# Binder design review: PurS

The target was the bacterial phosphoribosylformylglycinamidine synthase subunit PurS.

Target sequence: MKARVHVSLKTGVLDPQGKAIGLTLANLGFTGLGEVRQGKLIELELTEDDAEAARKSVEEMCEKLLANTVIENYAIEFEDD

Starting minibinder: YSEEFNYYQFHRYAQGNVKLMLATNKVFKELDKEGGKEVSKEEFRALFRKHIKDFSPEDRAEIESYLDEYFAELDQ

All structures were computed, and every verdict on binding is a prediction from a modelled interface rather than a measurement.

## The binder's N-terminus and the face of its second helix

Trial 1 made the edit Tyr1Gly, which in the model appeared to leave the binder better at binding the target. Position 1 lay in a loop at the tip of the binder, where neither tyrosine nor glycine held a lasting contact with the target, so the contacts did not explain the gain. The edit was carried forward into the running best.

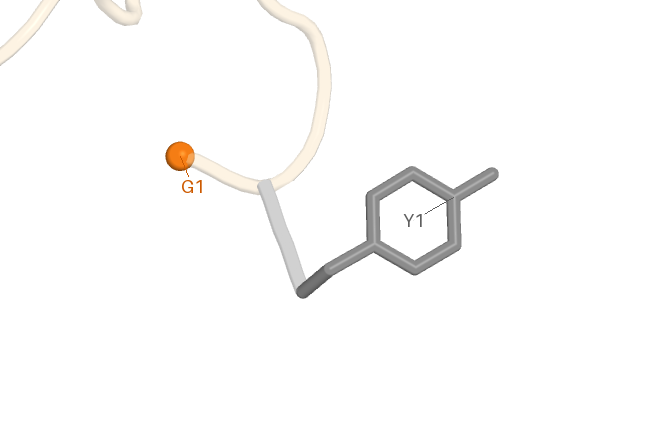
Tyr1Gly, with the old binder laid onto the new pose and no target residue near enough to draw; close-ups show old side chains in gray, new ones in orange and target residues in blue. Here and below, any dashes link polar atoms that lie close in one sampled model; the text follows the consensus of the predictions, so the two can differ.

With Asn25Ser in place, predicted binding in trial 2 was far weaker than for the running best. Asn25, in the binder's second helix, had hydrogen-bonded to the backbone of target Lys64 and Leu65 and rested against target Asn68. With serine, the model could not place the binder reliably. Serine is shorter and has no amide, so it probably could not bridge those backbone groups. Asn25 stayed.

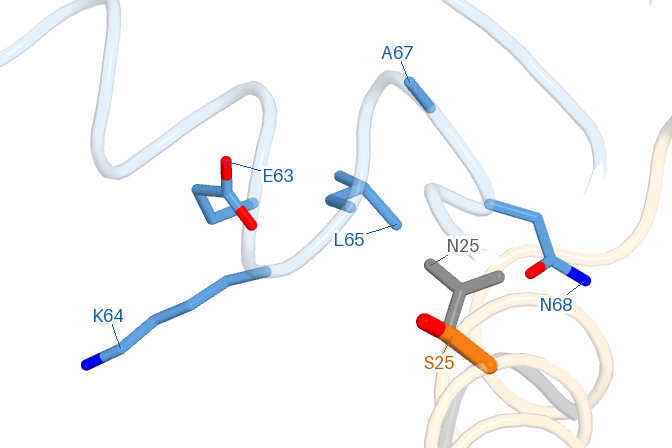
Asn25Ser, with target Glu63, Lys64, Leu65, Ala67 and Asn68.

Trial 3 combined Gln9Ile, Phe28Ile and Asp32Glu, a set predicted to be strongly affinity-reducing. Binder Gln9, in the first helix, had hydrogen-bonded to the backbone of target Leu14 and touched Pro16. In the second helix, Phe28 had covered target Asn68, Val70 and Ile71, while Asp32 lay against Val70. No dependable complex emerged. Losing an amide or a broad ring could each have mattered, but the edits could not be separated, and all were dropped.

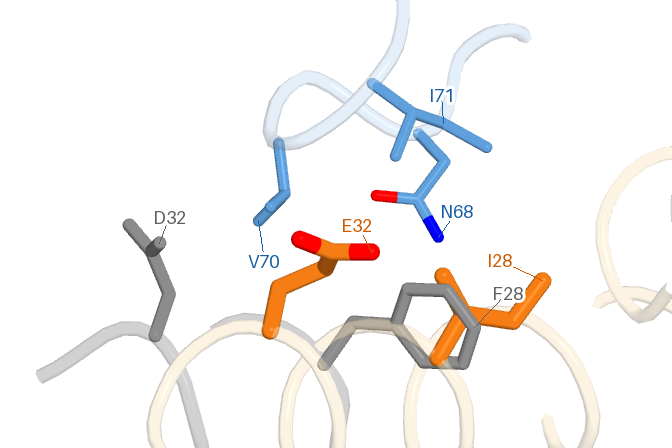
Phe28Ile and Asp32Glu, with target Asn68, Val70 and Ile71.

In trial 4, Phe28Tyr appeared to leave the modelled binder no better or worse at binding. Tyrosine covered target Asn68, Val70 and Ile71 just as phenylalanine had. The shared ring presumably did the work on this largely nonpolar patch, and the hydroxyl found no hydrogen-bonding partner on the target. The running best kept Phe28.

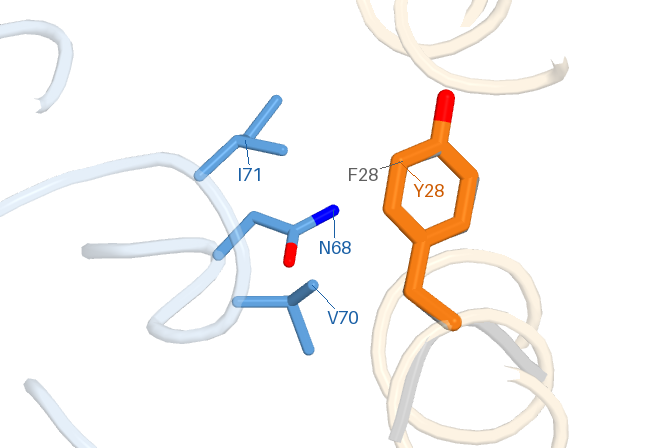
Phe28Tyr, with target Asn68, Val70 and Ile71.

## The first and second helices together

With Arg12Glu, Val18Pro and Glu30Asp in trial 5, predicted binding was stronger than for the running best. In the binder's first helix, Arg12 had leaned on target Pro16, whereas Glu12 sat near the similarly negative target Asp15. In the second helix, Pro18 only grazed the target Leu65 that Val18 had pressed against, and position 30 stayed off the target. Binder Gln9 also lost its hydrogen bond to the backbone of target Leu14. These changes looked unfavorable and did not account for the gain. All three edits were carried forward, with none individually credited.

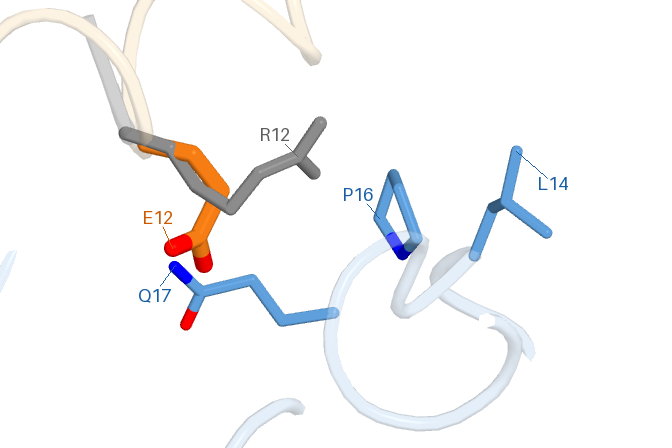
Arg12Glu, with target Leu14, Pro16 and Gln17.

Trial 6, with Tyr8Asp, Phe28His and Asp32Thr, was classed by prediction as sharply affinity-reducing. Binder Tyr8, in the first helix, had lain against target Ile71, Phe28 against Asn68, Val70 and Ile71, and Asp32 against Val70. The variant had no trustworthy docked position. Putting a charge and a smaller, polar ring where large aromatics had covered nonpolar side chains was a plausible cause, although the change at position 32 may have contributed. The set was discarded.

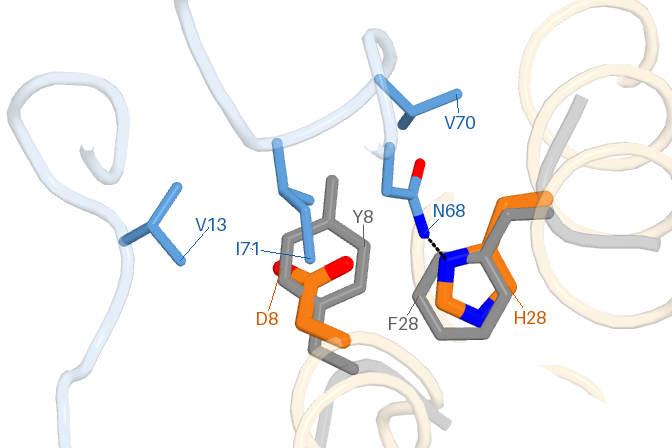
Phe28His and Tyr8Asp, with target Val13, Asn68, Val70 and Ile71.

In trial 7, His11Lys, Glu12Asp and Phe28Leu appeared to make the modelled binder far worse at binding. His11, in the binder's first helix, had touched target Ile71 and hydrogen-bonded to Glu72. Binder Glu12 had been near target Asp15, and Phe28 had occupied its usual patch. The model could not settle on a complex. Flexible lysine and branched leucine may both have been poor substitutes for flat rings, while aspartate retained the negative charge at position 12. None was kept.

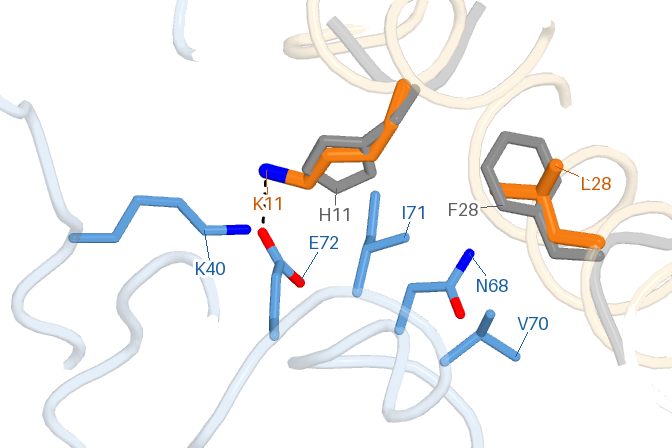
His11Lys and Phe28Leu, with target Lys40, Asn68, Val70, Ile71 and Glu72.

## The periphery and rim of the interface

With Asn6Phe, Glu34Lys and Glu62Met in trial 8, binding was computed to be stronger than for the running best. These binder positions lay in a strand, the second helix and the fourth helix respectively, and none engaged the target consistently before or after. Elsewhere, binder His11 gained a hydrogen bond to target Asn68. The edits may have acted indirectly by adjusting how the binder sat, but which one mattered was unresolved. All three joined the running best.

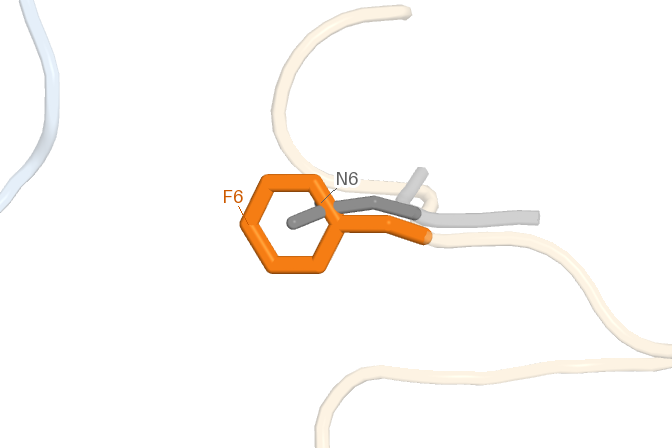
Asn6Phe, with no target residue near enough to draw.

Trial 9 brought together Ser2Pro, Lys26Glu and Asp30Glu, and the prediction was affinity-neutral. Position 2 lay in the binder's opening loop and the others in its second helix. Neither the old nor the new side chains kept up contact with the target, which may explain why even a charge reversal passed with little net effect. The running best was unchanged.

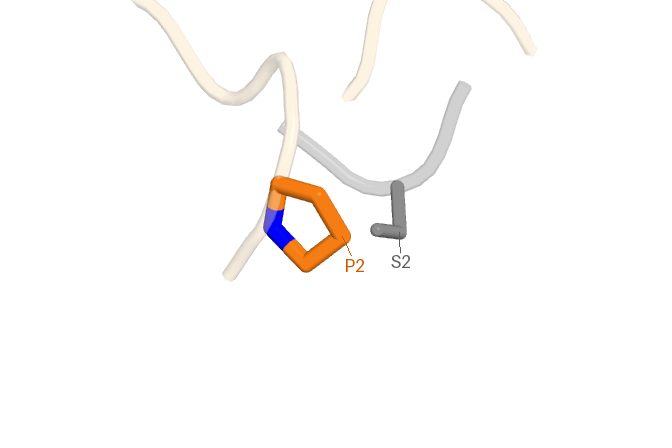
Ser2Pro, with the old binder laid onto the new pose and no target residue within drawing range.

In trial 10, Thr24Asp appeared to leave the binder much worse at binding in the model. Both side chains, in the binder's second helix, only brushed target Asn68. Binder His11 added contact with target Asn68, and binder Leu22 with target Leu65, so the contacts offered no clear reason for the drop. One possibility was that a carboxylate beside Asn25 was costly to shield from water without a compensating partner. Thr24 was retained.

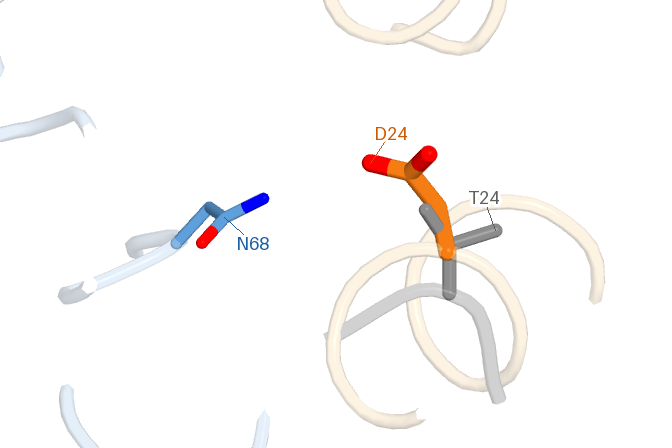
Thr24Asp, with target Asn68.

## Binder positions 9 to 12 and the neighboring helix

With Gln9Met, His11Tyr and Glu12Tyr in trial 11, predicted binding fell far below that of the running best. Binder Met9 rested on target Pro16, which Gln9 had by then only skimmed. Tyr11 touched target Asn68, Ile71 and Glu72 and kept the hydrogen bond to Glu72, but lacked histidine's bond to Asn68. Tyr12 preserved contact with target Pro16 and Gln17, removed the negative charge near Asp15 and hydrogen-bonded to the Leu14 backbone. The added contacts may not have made up for losing histidine's particular geometry. The edits were not adopted.

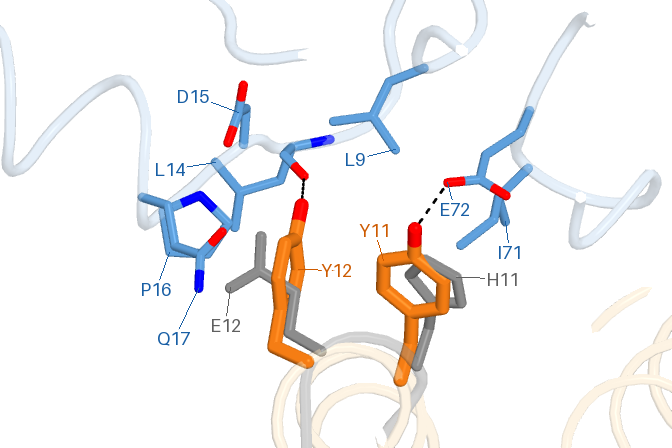
His11Tyr and Glu12Tyr, with target Leu9, Leu14, Asp15, Pro16, Gln17, Ile71 and Glu72.

Trial 12 tested Gln9Ser, Leu22Lys and Phe28Met, which together were predicted to reduce affinity severely. Binder Gln9 had made only glancing contact with target Leu14 and Pro16, as had Leu22, in the second helix, with target Lys64 and Leu65. The variant could not be docked with any certainty. Loss of the Phe28 ring over target Asn68, Val70 and Ile71 was a likely contributor, but the new lysine might also have been repelled by target Lys64. The set was dropped.

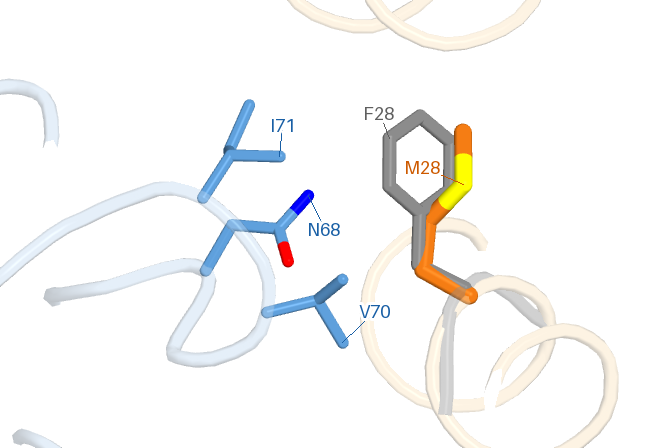
Phe28Met, with the variant laid onto the earlier design's pose and target Asn68, Val70 and Ile71 drawn.

In trial 13, Glu12Arg, Pro18Val and Lys34Glu, all returns to starting residues, appeared to leave the modelled binder far worse at binding. Arg12 formed no persistent contact, giving up Glu12's hold on target Pro16 and Gln17 without pairing with Asp15. Val18 regained target Leu65, and position 34 remained clear of the target. Binder Glu4 and Gln9 picked up hydrogen bonds to the target Leu14 backbone, and Gln9 touched Pro16, but binder His11 lost its bond to target Asn68. That exchange suggested a less favorable seating of the first helix, though no single reversal could be blamed. None was kept.

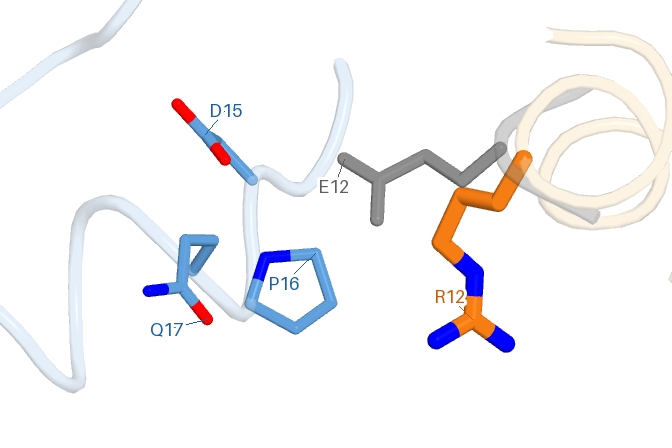
Glu12Arg, with target Asp15, Pro16 and Gln17.

With His11Trp, Glu12Tyr and Asp30Glu in trial 14, expected binding was much weaker than for the running best. Trp11 spread across target Ala67, Asn68, Ile71 and Glu72, hydrogen-bonding to Glu72 but not Asn68. Tyr12 met target Leu9 instead of Pro16 and Gln17, and position 30 still made no lasting contact. Binder Glu4 gained a bond to the target Leu14 backbone and binder Leu22 closed on target Leu65, while binder Asn25 lost its bond to the Leu65 backbone. The bulkier rings may have nudged the binder out of register. The running best stood.

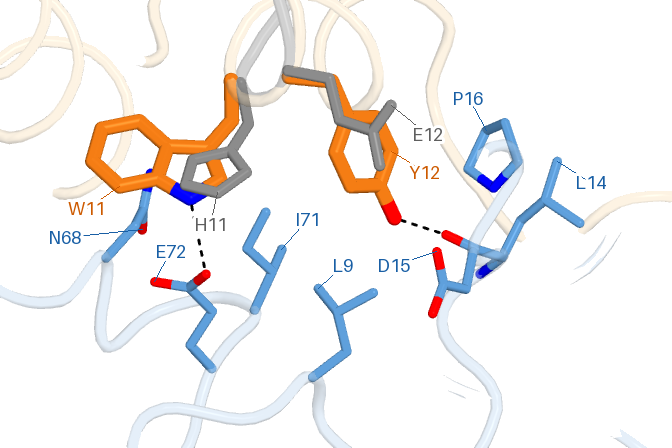
His11Trp and Glu12Tyr, with target Leu9, Leu14, Asp15, Pro16, Asn68, Ile71 and Glu72.

Trial 15 made His11Lys alone, and the model classed it as strongly affinity-reducing. Lysine still touched target Ile71 but reproduced neither of the hydrogen bonds to Asn68 and Glu72. The binder's loop residue Gln15 also lost a hydrogen bond to target Lys40. A positive charge was evidently not enough beside Glu72, and histidine's compact ring probably mattered because it held its polar nitrogens in fixed directions. This edit could by itself have accounted for trial 7. His11 stayed.

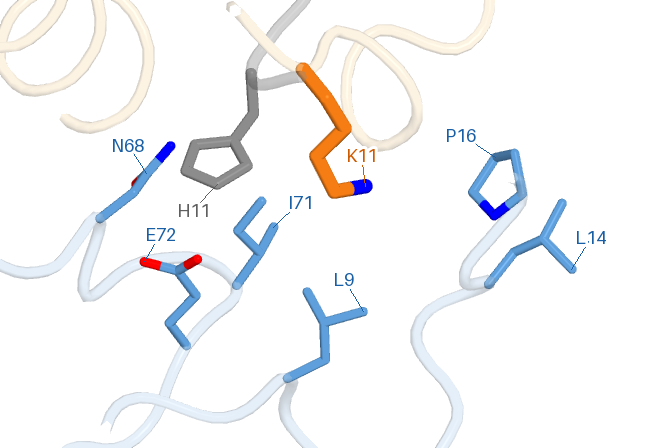
His11Lys, with target Leu9, Leu14, Pro16, Asn68, Ile71 and Glu72.

In trial 16, Leu22Phe appeared to leave modelled binding essentially unchanged. Leucine had made only light contact with target Lys64 and Leu65. Phenylalanine settled against Lys64, but binder Asn25 lost its hydrogen bond to that residue's backbone. The gain and the loss may have cancelled, and Leu22 was retained.

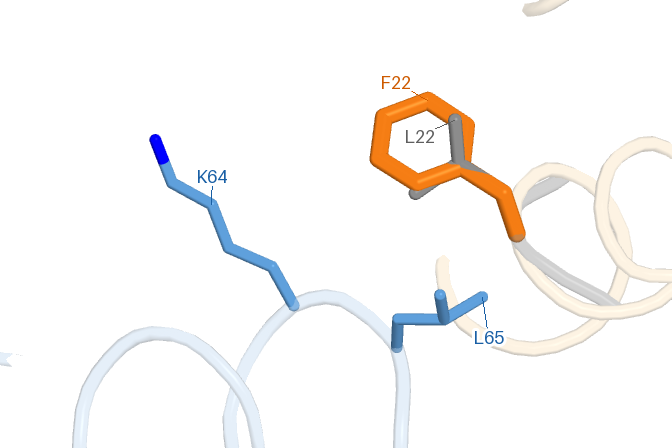
Leu22Phe, with target Lys64 and Leu65.

With His11Ile, Glu12His and Leu22Trp in trial 17, predicted binding was far weaker than for the running best. Ile11 touched target Asn68 and Ile71, but its side chain could not hydrogen-bond. His12 kept target Pro16 without Gln17, and Trp22 reached target Lys64 and Leu65 no better than leucine had. Binder Asn25 gained a hydrogen bond to target Asn68, while binder Gln15 lost its bond to target Lys40. The losses resembled those of trial 15, pointing to position 11 without clearing the other edits. The set was discarded.

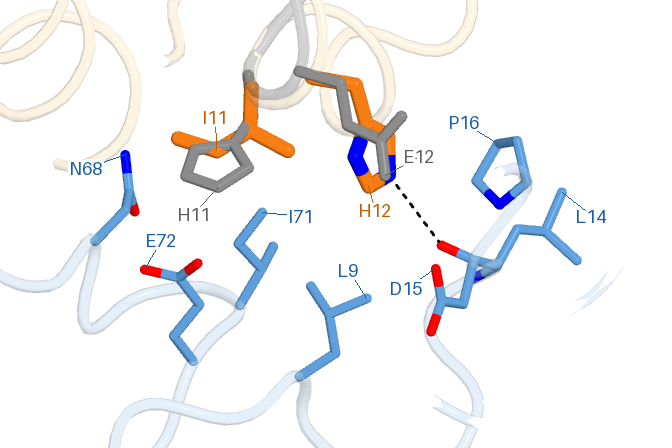
His11Ile and Glu12His, with target Leu9, Leu14, Asp15, Pro16, Asn68, Ile71 and Glu72.

## The overall best design

The best design came from trial 8 and carried Tyr1Gly, Asn6Phe, Arg12Glu, Val18Pro, Glu30Asp, Glu34Lys and Glu62Met. It was predicted to bind far better than the starting design, with a confidently modelled interface.

Final sequence: GSEEFFYYQFHEYAQGNPKLMLATNKVFKDLDKKGGKEVSKEEFRALFRKHIKDFSPEDRAMIESYLDEYFAELDQ

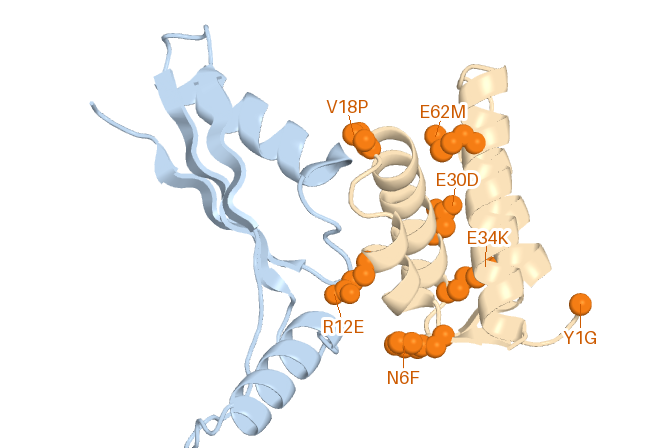
The whole final complex, with the target in pale blue, the binder in pale orange and side chains that differ from the start as orange spheres.

## What the predictions favor against PurS

The predictions favored a binder centered on the target stretch from Glu63 to Glu72. Single edits gave the clearest support to binder Asn25, whose amide met the backbone of target Lys64, Leu65 and Ala67, and to binder His11, which bridged target Asn68 and Glu72 beside Ile71. Every variant that replaced either fared far worse.

At binder position 28, phenylalanine or tyrosine suited the patch formed by target Asn68, Val70 and Ile71. Isoleucine, leucine, methionine and histidine all appeared in much poorer designs, though always with other edits. Binder Tyr8 and Asp32 completed the cover over target Val70 and Ile71, while binder Lys29 hydrogen-bonded to the target Glu63 backbone and binder Gln15 to target Lys40. None of these four was tested alone. Binder Glu12 lay against target Pro16 and Gln17 and was accommodated despite nearby Asp15, although its own contribution was never isolated.

The predictions argued against shortening Asn25 to serine, putting aspartate at position 24, or trading His11 for charge or bulk. A larger side chain at position 22 brought no benefit. Extra contacts often accompanied weaker predicted binding, and the gains came from edits at or beyond the rim that left the central side chains in place.